# Substitutions in an antibody against a VRR-NUC domain-containing protein

Target, a VRR-NUC domain-containing protein: MSESKLQKKILDWLKENGCWVFKTVVCNRSGIPDVIGCTPKGRLFGIEVKYGSNKASQLQEYNLREIAKRGGIAILAYDLETVKKEISNE

Starting antibody Fv, with heavy (HC) and light (LC) chains each numbered sequentially: VH: EVQLVESGGGLVQPGGSLRLSCVASGFTSDDAEYNWVRQAPGKGLEWLSYINDLIGVIYYADSVKGRFTISRDNAKNSMYLQMNSLRAEDTAVYYCVRIDPPDFGDPDSEMEVSWGQGTLVTVSS VL: DIVMTQSPLSLPVTPGEPASISCRSSQSLLADGNNELDWYLQKPGQSPQLLIYLASNRASGVPDRFSGSGSGTDFTLKISRVEAEDVGVYYCMQSRNLPTFGQGTRLEIK

Structure prediction before any mutation:
């Protein structure tokens, strides 16, 4: 399993479960979560996808915290099950 | 000013368990990262574990993974380290460390790092 | 794990003279435009204290005689004029991945 394969699984699941979602590619800010979207109820989410023991950068963590502080769903995801849990519990 | 007070250290036999506590006060933000770091007598620093409740993240060093568990009790402003299956090489002063990360959107924001006084754990057969 | 190597391990300095401590990492510490390398000082009998974060930013209350520089895998802490209160062990630490510390550099007055 690679980070990109995990990211694709996460994107596919989110789309199949009614989320508006996209992969970030180029942004005018650094460390933006890999996956940004909205749940069916309109809650913003940001998901940083990591594989194995890779740690998020300080800037990636900062952006996740800024989402969480504003009531969004911020996820540092090492597997799909974490995403399912956090999105389903909204 | 942020203050951290560790407790729960002591003498324990190999294979035993201890629970360390860290009580935090004086902070103005709940946007913080908590860590445990240890220092064996006469040796350098070794990072052990990290917890950030806001984004739901916990990490462990390989040397302690499976034996040590970090946790928080926000109602008590406390952090804990449950240490099981202790070994002689776990003998060290254990520090609680709080990191208040910079606000990267504010050029005047600074990182703040607070360390407790440390609590001694001795694992002796 | 990212291995952090400090040089020298022992650094005797005459008061008023400059000091320089090197820290090298086994992998690049650059992440999203930031070098995730911090410097700590542990004075005798005390807990460590932050000196420099993200390679070059001085922590609050740290005198401007301390400066950090470097990028990627090579980092340097400089003290422009060493004072008696600067005695202790200096550690670099990376947070690019699971944190690891260098071995420490003991700064002493000779």
């Amino acid at each position: 399993m690679s980070e990109s394969k995990l990211q694709k699984k996460i994107l596919d699941w989110l789309k199949e479960n009614g989320c508006w979602v996209f992969k970030t590619v180029v942004c005018n800010r650094s460390g933006i979560p890999d996956v940004i979207g909205c749940t069916p109820k309109g809650r913003l989410f940001g998901i940083e996808v990591k594989y194995g023991s890779n740690k998020a950068s300080q800037l990636q963590e900062y952006n996740l915290r800024e989402i969480a502080k504003r009531g969004g769903i911020a996820i540092l995801a090492y597997d799909l099950e974490t995403v399912k849990k956090e999105i389903s519990n909204e | 000013e942020v203050q951290l007070v560790e407790s729960g250290g002591g003498l324990v036999q190999p294979g035993g368990s201890l629970r360390l506590s860290c009580v935090a006060s004086g902070f103005t933000s709940d946007d913080a990262e908590y860590n445990w770091v240890r220092q064996a007598p006469g040796k350098g620093l070794e990072w052990l574990s990290y917890i950030n409740d806001l984004i739901g993240v916990i990490y462990y060093a390989d040397s302690v993974k499976g034996r040590f568990t970090i946790s928080r009790d926000n109602a008590k402003n406390s952090m804990y380290l449950q240490m099981n299956s202790l070994r002689a090489e776990d003998t060290a002063v254990y520090y609680c460390v709080r990191i208040d990360p910079p606000d990267f959107g504010d050029p005047d924001s600074e990182m703040e790092v607070s360390w407790g006084q440390g609590t001694l754990v001795t694992v002796s057969s | 794990d990212i291995v952090m190597t400090q040089s020298p391990l022992s650094l005797p300095v005459t008061p008023g003279e400059p000091a320089s401590i090197s820290c090298r990492s086994s992998q690049s510490l650059l992440a999203d435009g930031n070098n995730e390398l911090d410097w700590y000082l542990q004075k005798p009998g005390q807990s460590p204290q932050l000196l420099i974060y993200l390679a070059s930013n001085r922590a609050s209350g740290v005198p401007d005689r301390f400066s950090g520089s470097g990028s990627g895998t090579d980092f340097t802490l400089k003290i422009s004029r060493v004072e008696a209160e600067d005695v202790g062990v200096y550690y670099c630490m990376q947070s690019r991945n699971l944190p690891t510390f260098g071995q420490g550099t003991r700064l002493e007055i000779k």

Nothing was measured in a laboratory; all structures and effects on binding are computed predictions.

## Mutant 1

Q: HC I55 rests against target E61, L64 and R65. What does HC I55F do?

A: It is predicted to be advantageous and becomes the current lead. The ring keeps target E61 and L64, leaves R65, and reaches A74 and L76, probably covering this hydrophobic patch more fully.

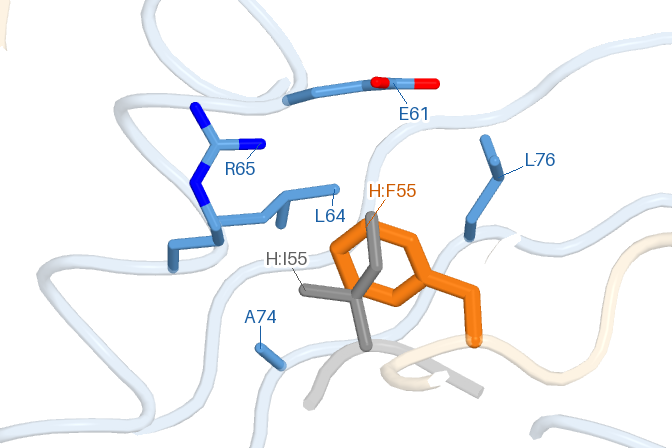
HC I55F (old side chain gray, new orange) with target E61, L64, R65, A74 and L76 (blue). These views use one predicted model apiece and draw its polar contacts as dashes; the text goes by what most predictions agree on, which may be fewer bonds.

## Mutant 2

Q: HC F55 covers that patch, and LC D32 hydrogen-bonds to target S57 and Q60. How does HC F55L + LC D32N fare?

A: It underperforms the current lead in silico. Leucine loses target A74 and L76, while asparagine loses the bond to target Q60. Either loss could be responsible.

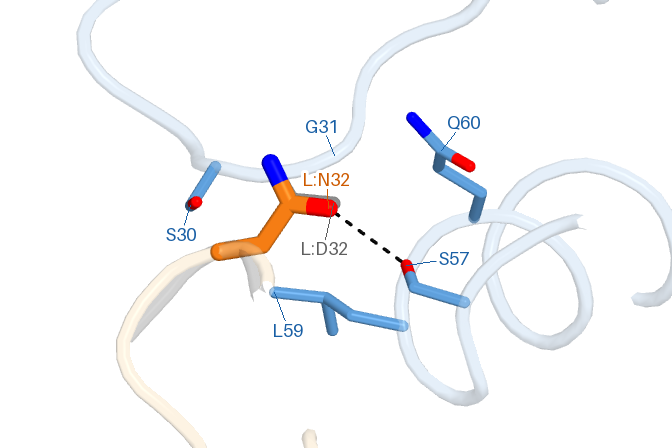
LC D32N with target G31, S57, L59 and Q60.

## Mutant 3

Q: What about HC F55I + HC M111E, replacing the ring on target L76 and a methionine grazing target Q58?

A: The pair is inferior by the score. Glutamate stays peripheral, while isoleucine trades target A74 and L76 for R65, the likelier cause since it reverses mutant 1.

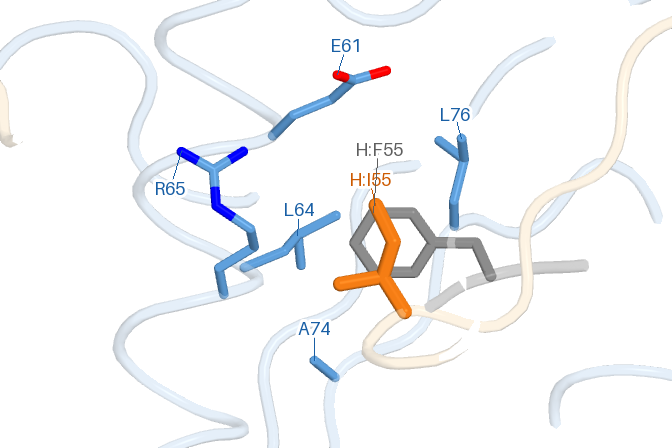
HC F55I with target E61, L64, R65, A74 and L76.

## Mutant 4

Q: HC E33 lies near like-charged target E61, and LC L98 brushes target K55. What follows from HC E33G + LC L98P?

A: It is predicted to be very damaging. Glycine makes no lasting contact, and proline meets target S53. Altered flexibility in either loop may outweigh any relief of charge repulsion.

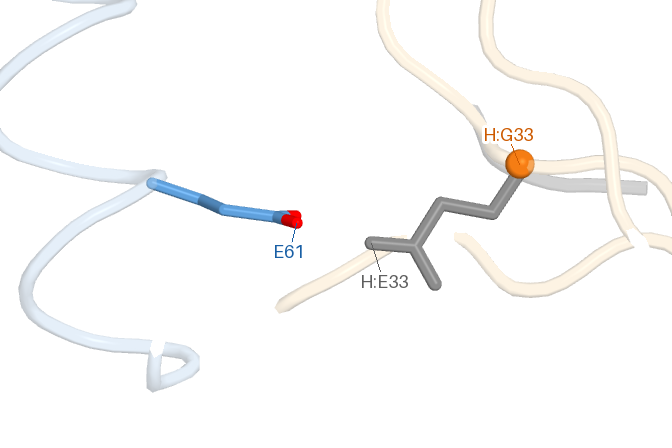
HC E33G with target E61.

## Mutant 5

Q: HC P102 skims target Q58, Y62 and R65, while LC P99 has no stable partner. How does HC P102I + LC P99N compare?

A: It outperforms the current lead in silico, and both substitutions carry forward. The isoleucine backbone hydrogen-bonds to target R65, and the asparagine to target K55. Nearby, LC R96 and N97 gain bonds to target K55 and N54, though some contacts elsewhere disappear. Removing prolines may let the loops settle differently.

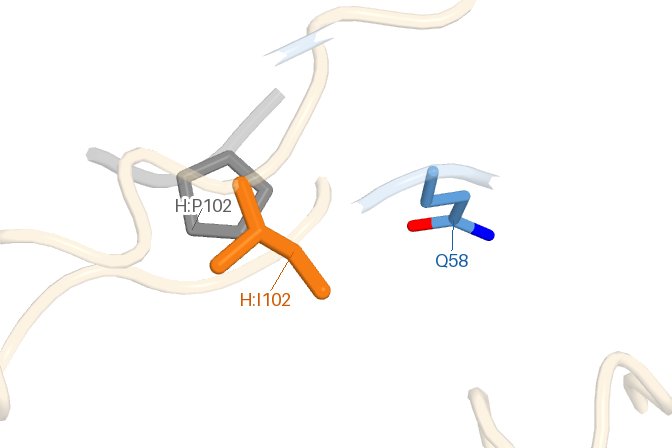
HC P102I with target Q58.

## Mutant 6

Q: HC L54 leans on target R65, and HC Y59 on target Y78. What comes of HC L54F + HC Y59H?

A: The pair is computed to be favorable and joins the current lead. Both positions keep their partners, and LC E36 gains a hydrogen bond to target Q58. A closer fit is possible, but neither substitution can be credited alone.

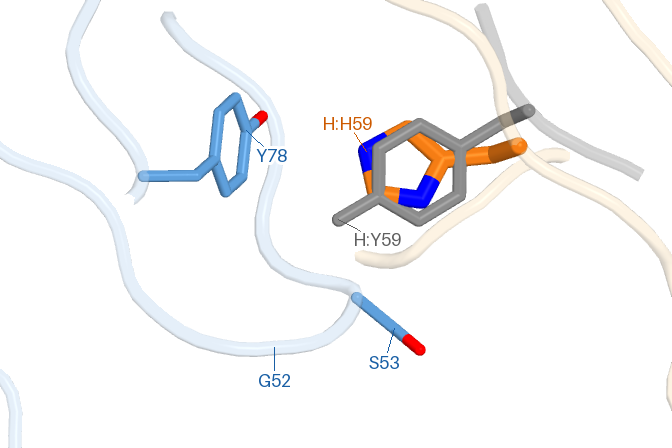
HC Y59H with target G52, S53 and Y78.

## Mutant 7

Q: HC F54 touches target R65, and HC F55 touches target E61, L64 and L76. What happens with HC F54R + HC F55I?

A: This is predicted to be harmful. Arginine stays against target R65, possibly at an electrostatic cost, and isoleucine retains only target L76, again suggesting poorer coverage.

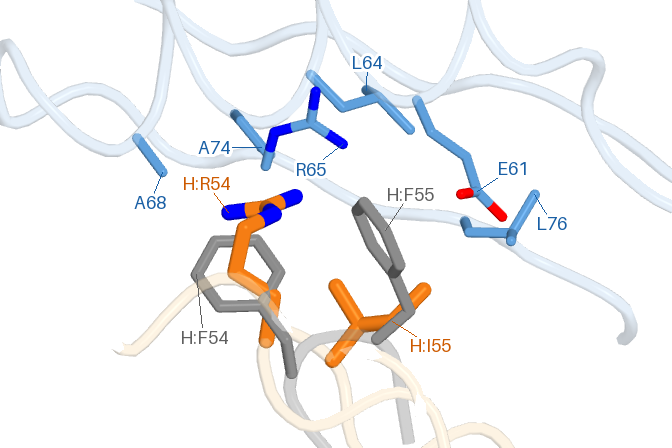
HC F54R + HC F55I with target E61, L64, R65 and L76.

## Mutant 8

Q: HC V57 sits against target L76 and Y78, and LC R96 bonds backbone to backbone with target K55. How does HC V57S + LC R96Y do?

A: By the score, it is inferior. Tyrosine preserves the backbone bond, but small, polar serine scarcely reaches valine's partners, so lost hydrophobic packing is a plausible cause.

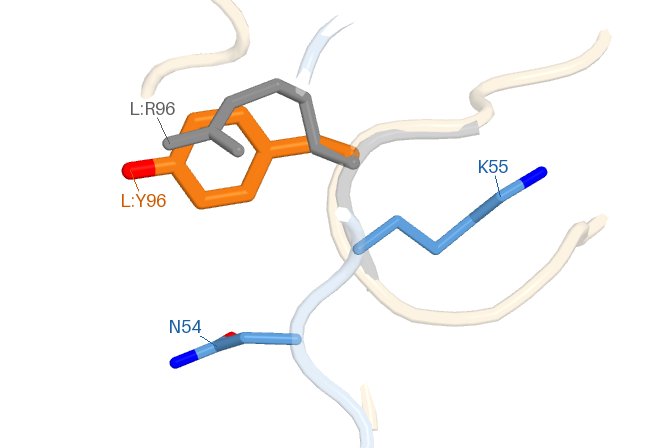
LC R96Y with target N54 and K55.

## Mutant 9

Q: HC F104 lies across target Q58, L59 and Y62, and the HC G105 backbone bonds to that tyrosine. What does HC F104D + HC G105M bring?

A: It is computed to be strongly unfavorable. Aspartate loses target Q58, and methionine touches target Y62 without the backbone bond. Placing charge against hydrophobic side chains, or losing glycine's flexibility, could explain it.

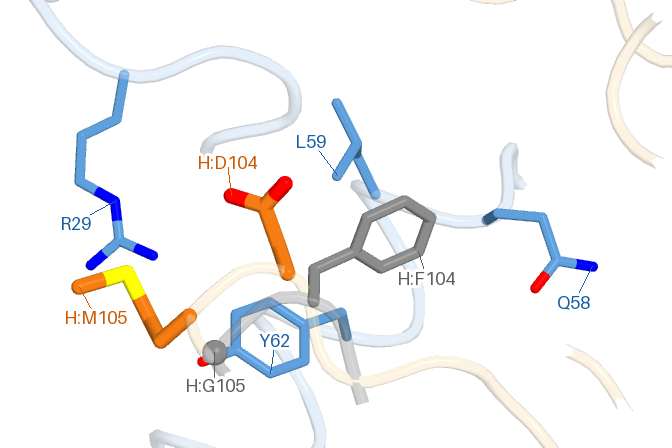
HC F104D + HC G105M with target R29, Q58, L59 and Y62.

## Mutant 10

Q: HC P101 contacts target R65, while LC D32 bonds to target S57 and Q60. What about HC P101Q + LC D32L?

A: It underperforms by a wide margin in silico. Glutamine keeps target R65, but leucine merely touches target Q60. Its side chain cannot replace aspartate's hydrogen bonds, which probably contributes.

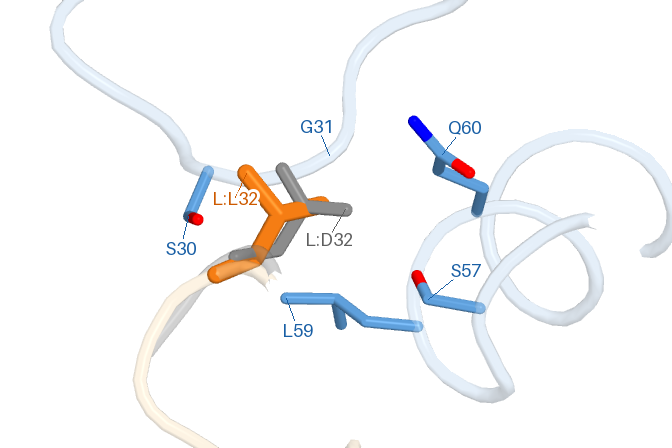
LC D32L with target G31, S57, L59 and Q60.

## Mutant 11

Q: HC D103 grazes target Y62, and LC N34 grazes target L59. How does HC D103G + LC N34D turn out?

A: It is predicted to be damaging. Both new residues remain marginal, so their own contacts offer no explanation, although nearby LC D32 loses touch with target L59.

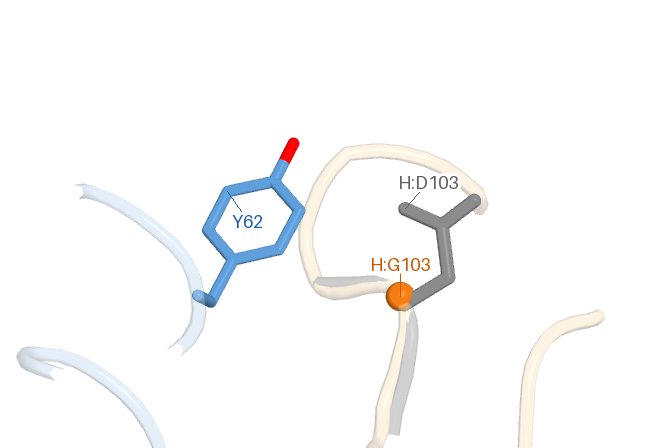
HC D103G with target Y62.

## Mutant 12

Q: What results from HC V57P + LC D32G, replacing the valine on target L76 and Y78 and the aspartate bonded to target S57 and Q60?

A: The mutant is far inferior by the score. Proline holds no consistent contact, and glycine only brushes the surface. Giving up two separate anchors probably explains the drop.

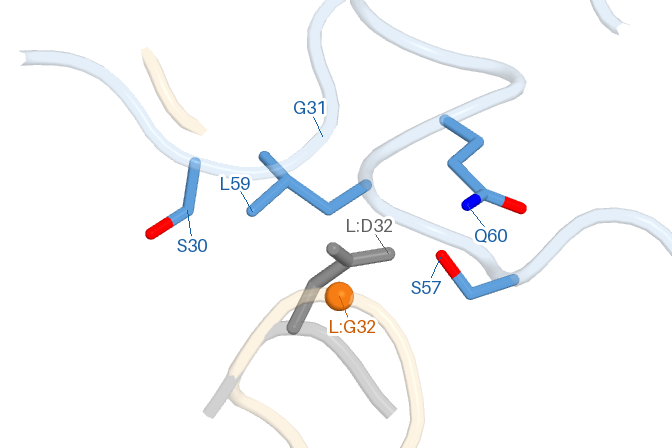
LC D32G with target S30, G31, S57, L59 and Q60.

## Mutant 13

Q: HC F55 covers target E61, L64 and L76, while LC E36 touches target S57 and hydrogen-bonds to Q58. What does HC F55L + LC E36R do?

A: It is predicted to be very harmful. Leucine loses target L64. Arginine bonds to the target A56 backbone instead of Q58 and approaches target K55, where repulsion is likely. LC D32 also loses several contacts.

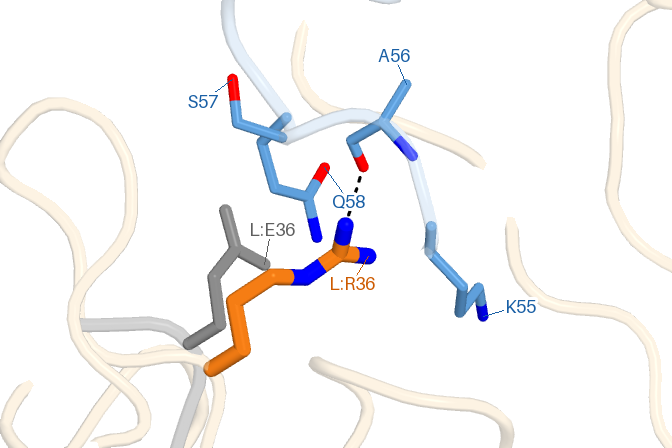
LC E36R with target K55, A56, S57 and Q58.

## Mutant 14

Q: LC S95 hardly reaches target K55. How does LC S95G compare?

A: It is predicted to be tolerated, leaving the current lead unchanged. Glycine is similarly peripheral, suggesting that the serine hydroxyl contributes little here.

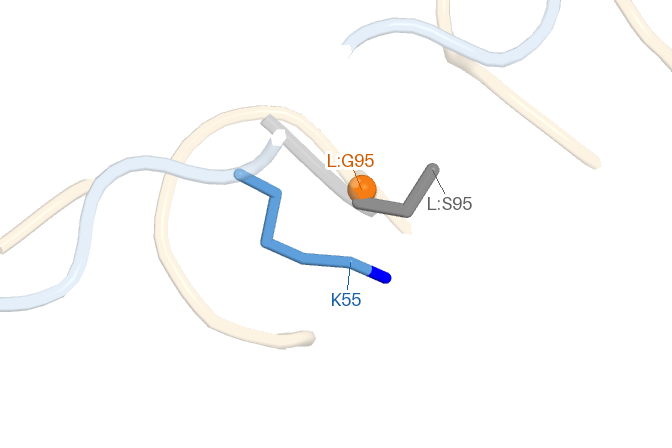
LC S95G with target K55.

## Mutant 15

Q: LC N97 touches target S53 and hydrogen-bonds to target N54. What happens with LC N97S?

A: It is about level by the score and is not kept. Serine bonds to the target S53 backbone instead, perhaps an even exchange.

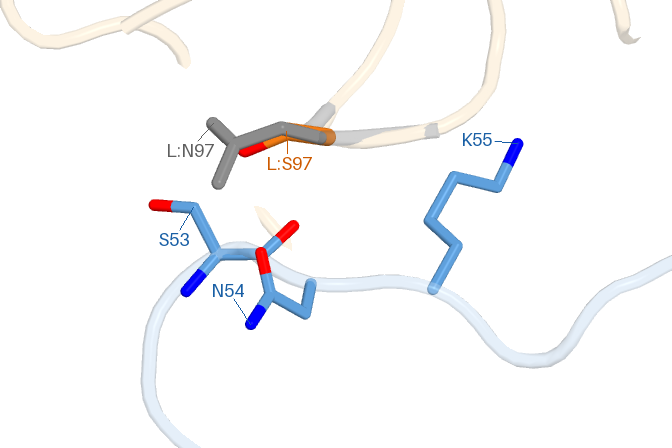
LC N97S with target S53, N54 and K55.

## Mutant 16

Q: HC M111 just brushes target Q58. What about HC M111H?

A: The substitution is predicted to be harmless, and the current lead stays. Histidine finds no regular partner, but there was apparently little to lose.

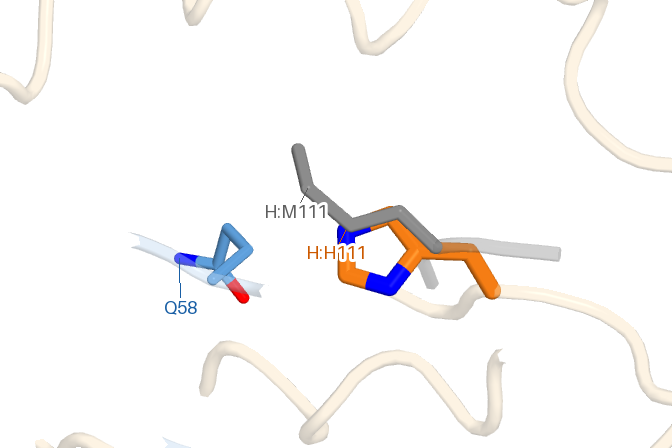
HC M111H with target Q58.

## Mutant 17

Q: HC Y50 rests on target K55, and HC F55 on target E61, L64 and L76. How does HC Y50I + HC F55Y fare?

A: It is computed to be unfavorable. Those contacts persist, and the new tyrosine adds a hydrogen bond to the target E61 backbone, so they leave the result unexplained.

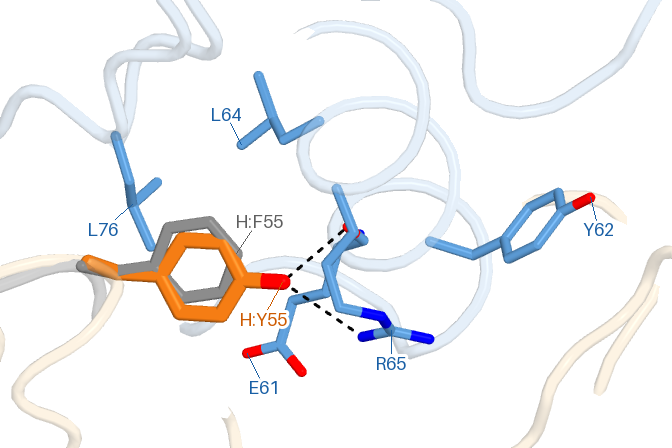
HC F55Y with target E61, Y62, L64, R65 and L76.

## The final design

The best design, predicted to be far superior to the start, combines mutants 1, 5 and 6: HC L54F + HC I55F + HC Y59H + HC P102I + LC P99N.

Its sequence: VH: EVQLVESGGGLVQPGGSLRLSCVASGFTSDDAEYNWVRQAPGKGLEWLSYINDFFGVIHYADSVKGRFTISRDNAKNSMYLQMNSLRAEDTAVYYCVRIDPIDFGDPDSEMEVSWGQGTLVTVSS VL: DIVMTQSPLSLPVTPGEPASISCRSSQSLLADGNNELDWYLQKPGQSPQLLIYLASNRASGVPDRFSGSGSGTDFTLKISRVEAEDVGVYYCMQSRNLNTFGQGTRLEIK

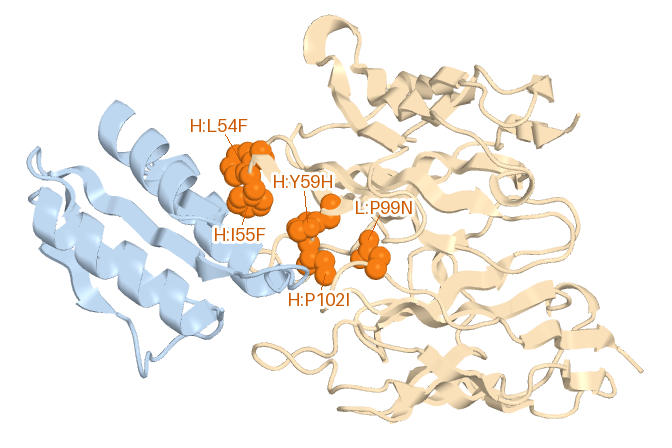
The final complex, with the target pale blue, the binder pale orange and substituted side chains as orange spheres.

## What does this target want from a binder?

On the heavy chain, the predictions favor hydrophobic packing: HC F55 on target L64 and L76, HC V57 on target L76 and Y78, and HC F104 on target Q58, L59 and Y62, beside a flexible HC G105. Phenylalanine at HC 55 is the only gain isolated by a single substitution; the other preferences are inferred from pairs.

On the light chain, they favor polar partners: acidic LC D32 and E36 for target S57, Q58 and Q60, and LC N99 for target K55, which also forms a salt bridge with HC E33. LC 95, LC 97 and HC 111 appear more permissive.

The predictions argue against shrinking the hydrophobic anchors or making them polar, removing those acids, placing positive charge near target K55 or R65, and keeping both prolines at HC 102 and LC 99.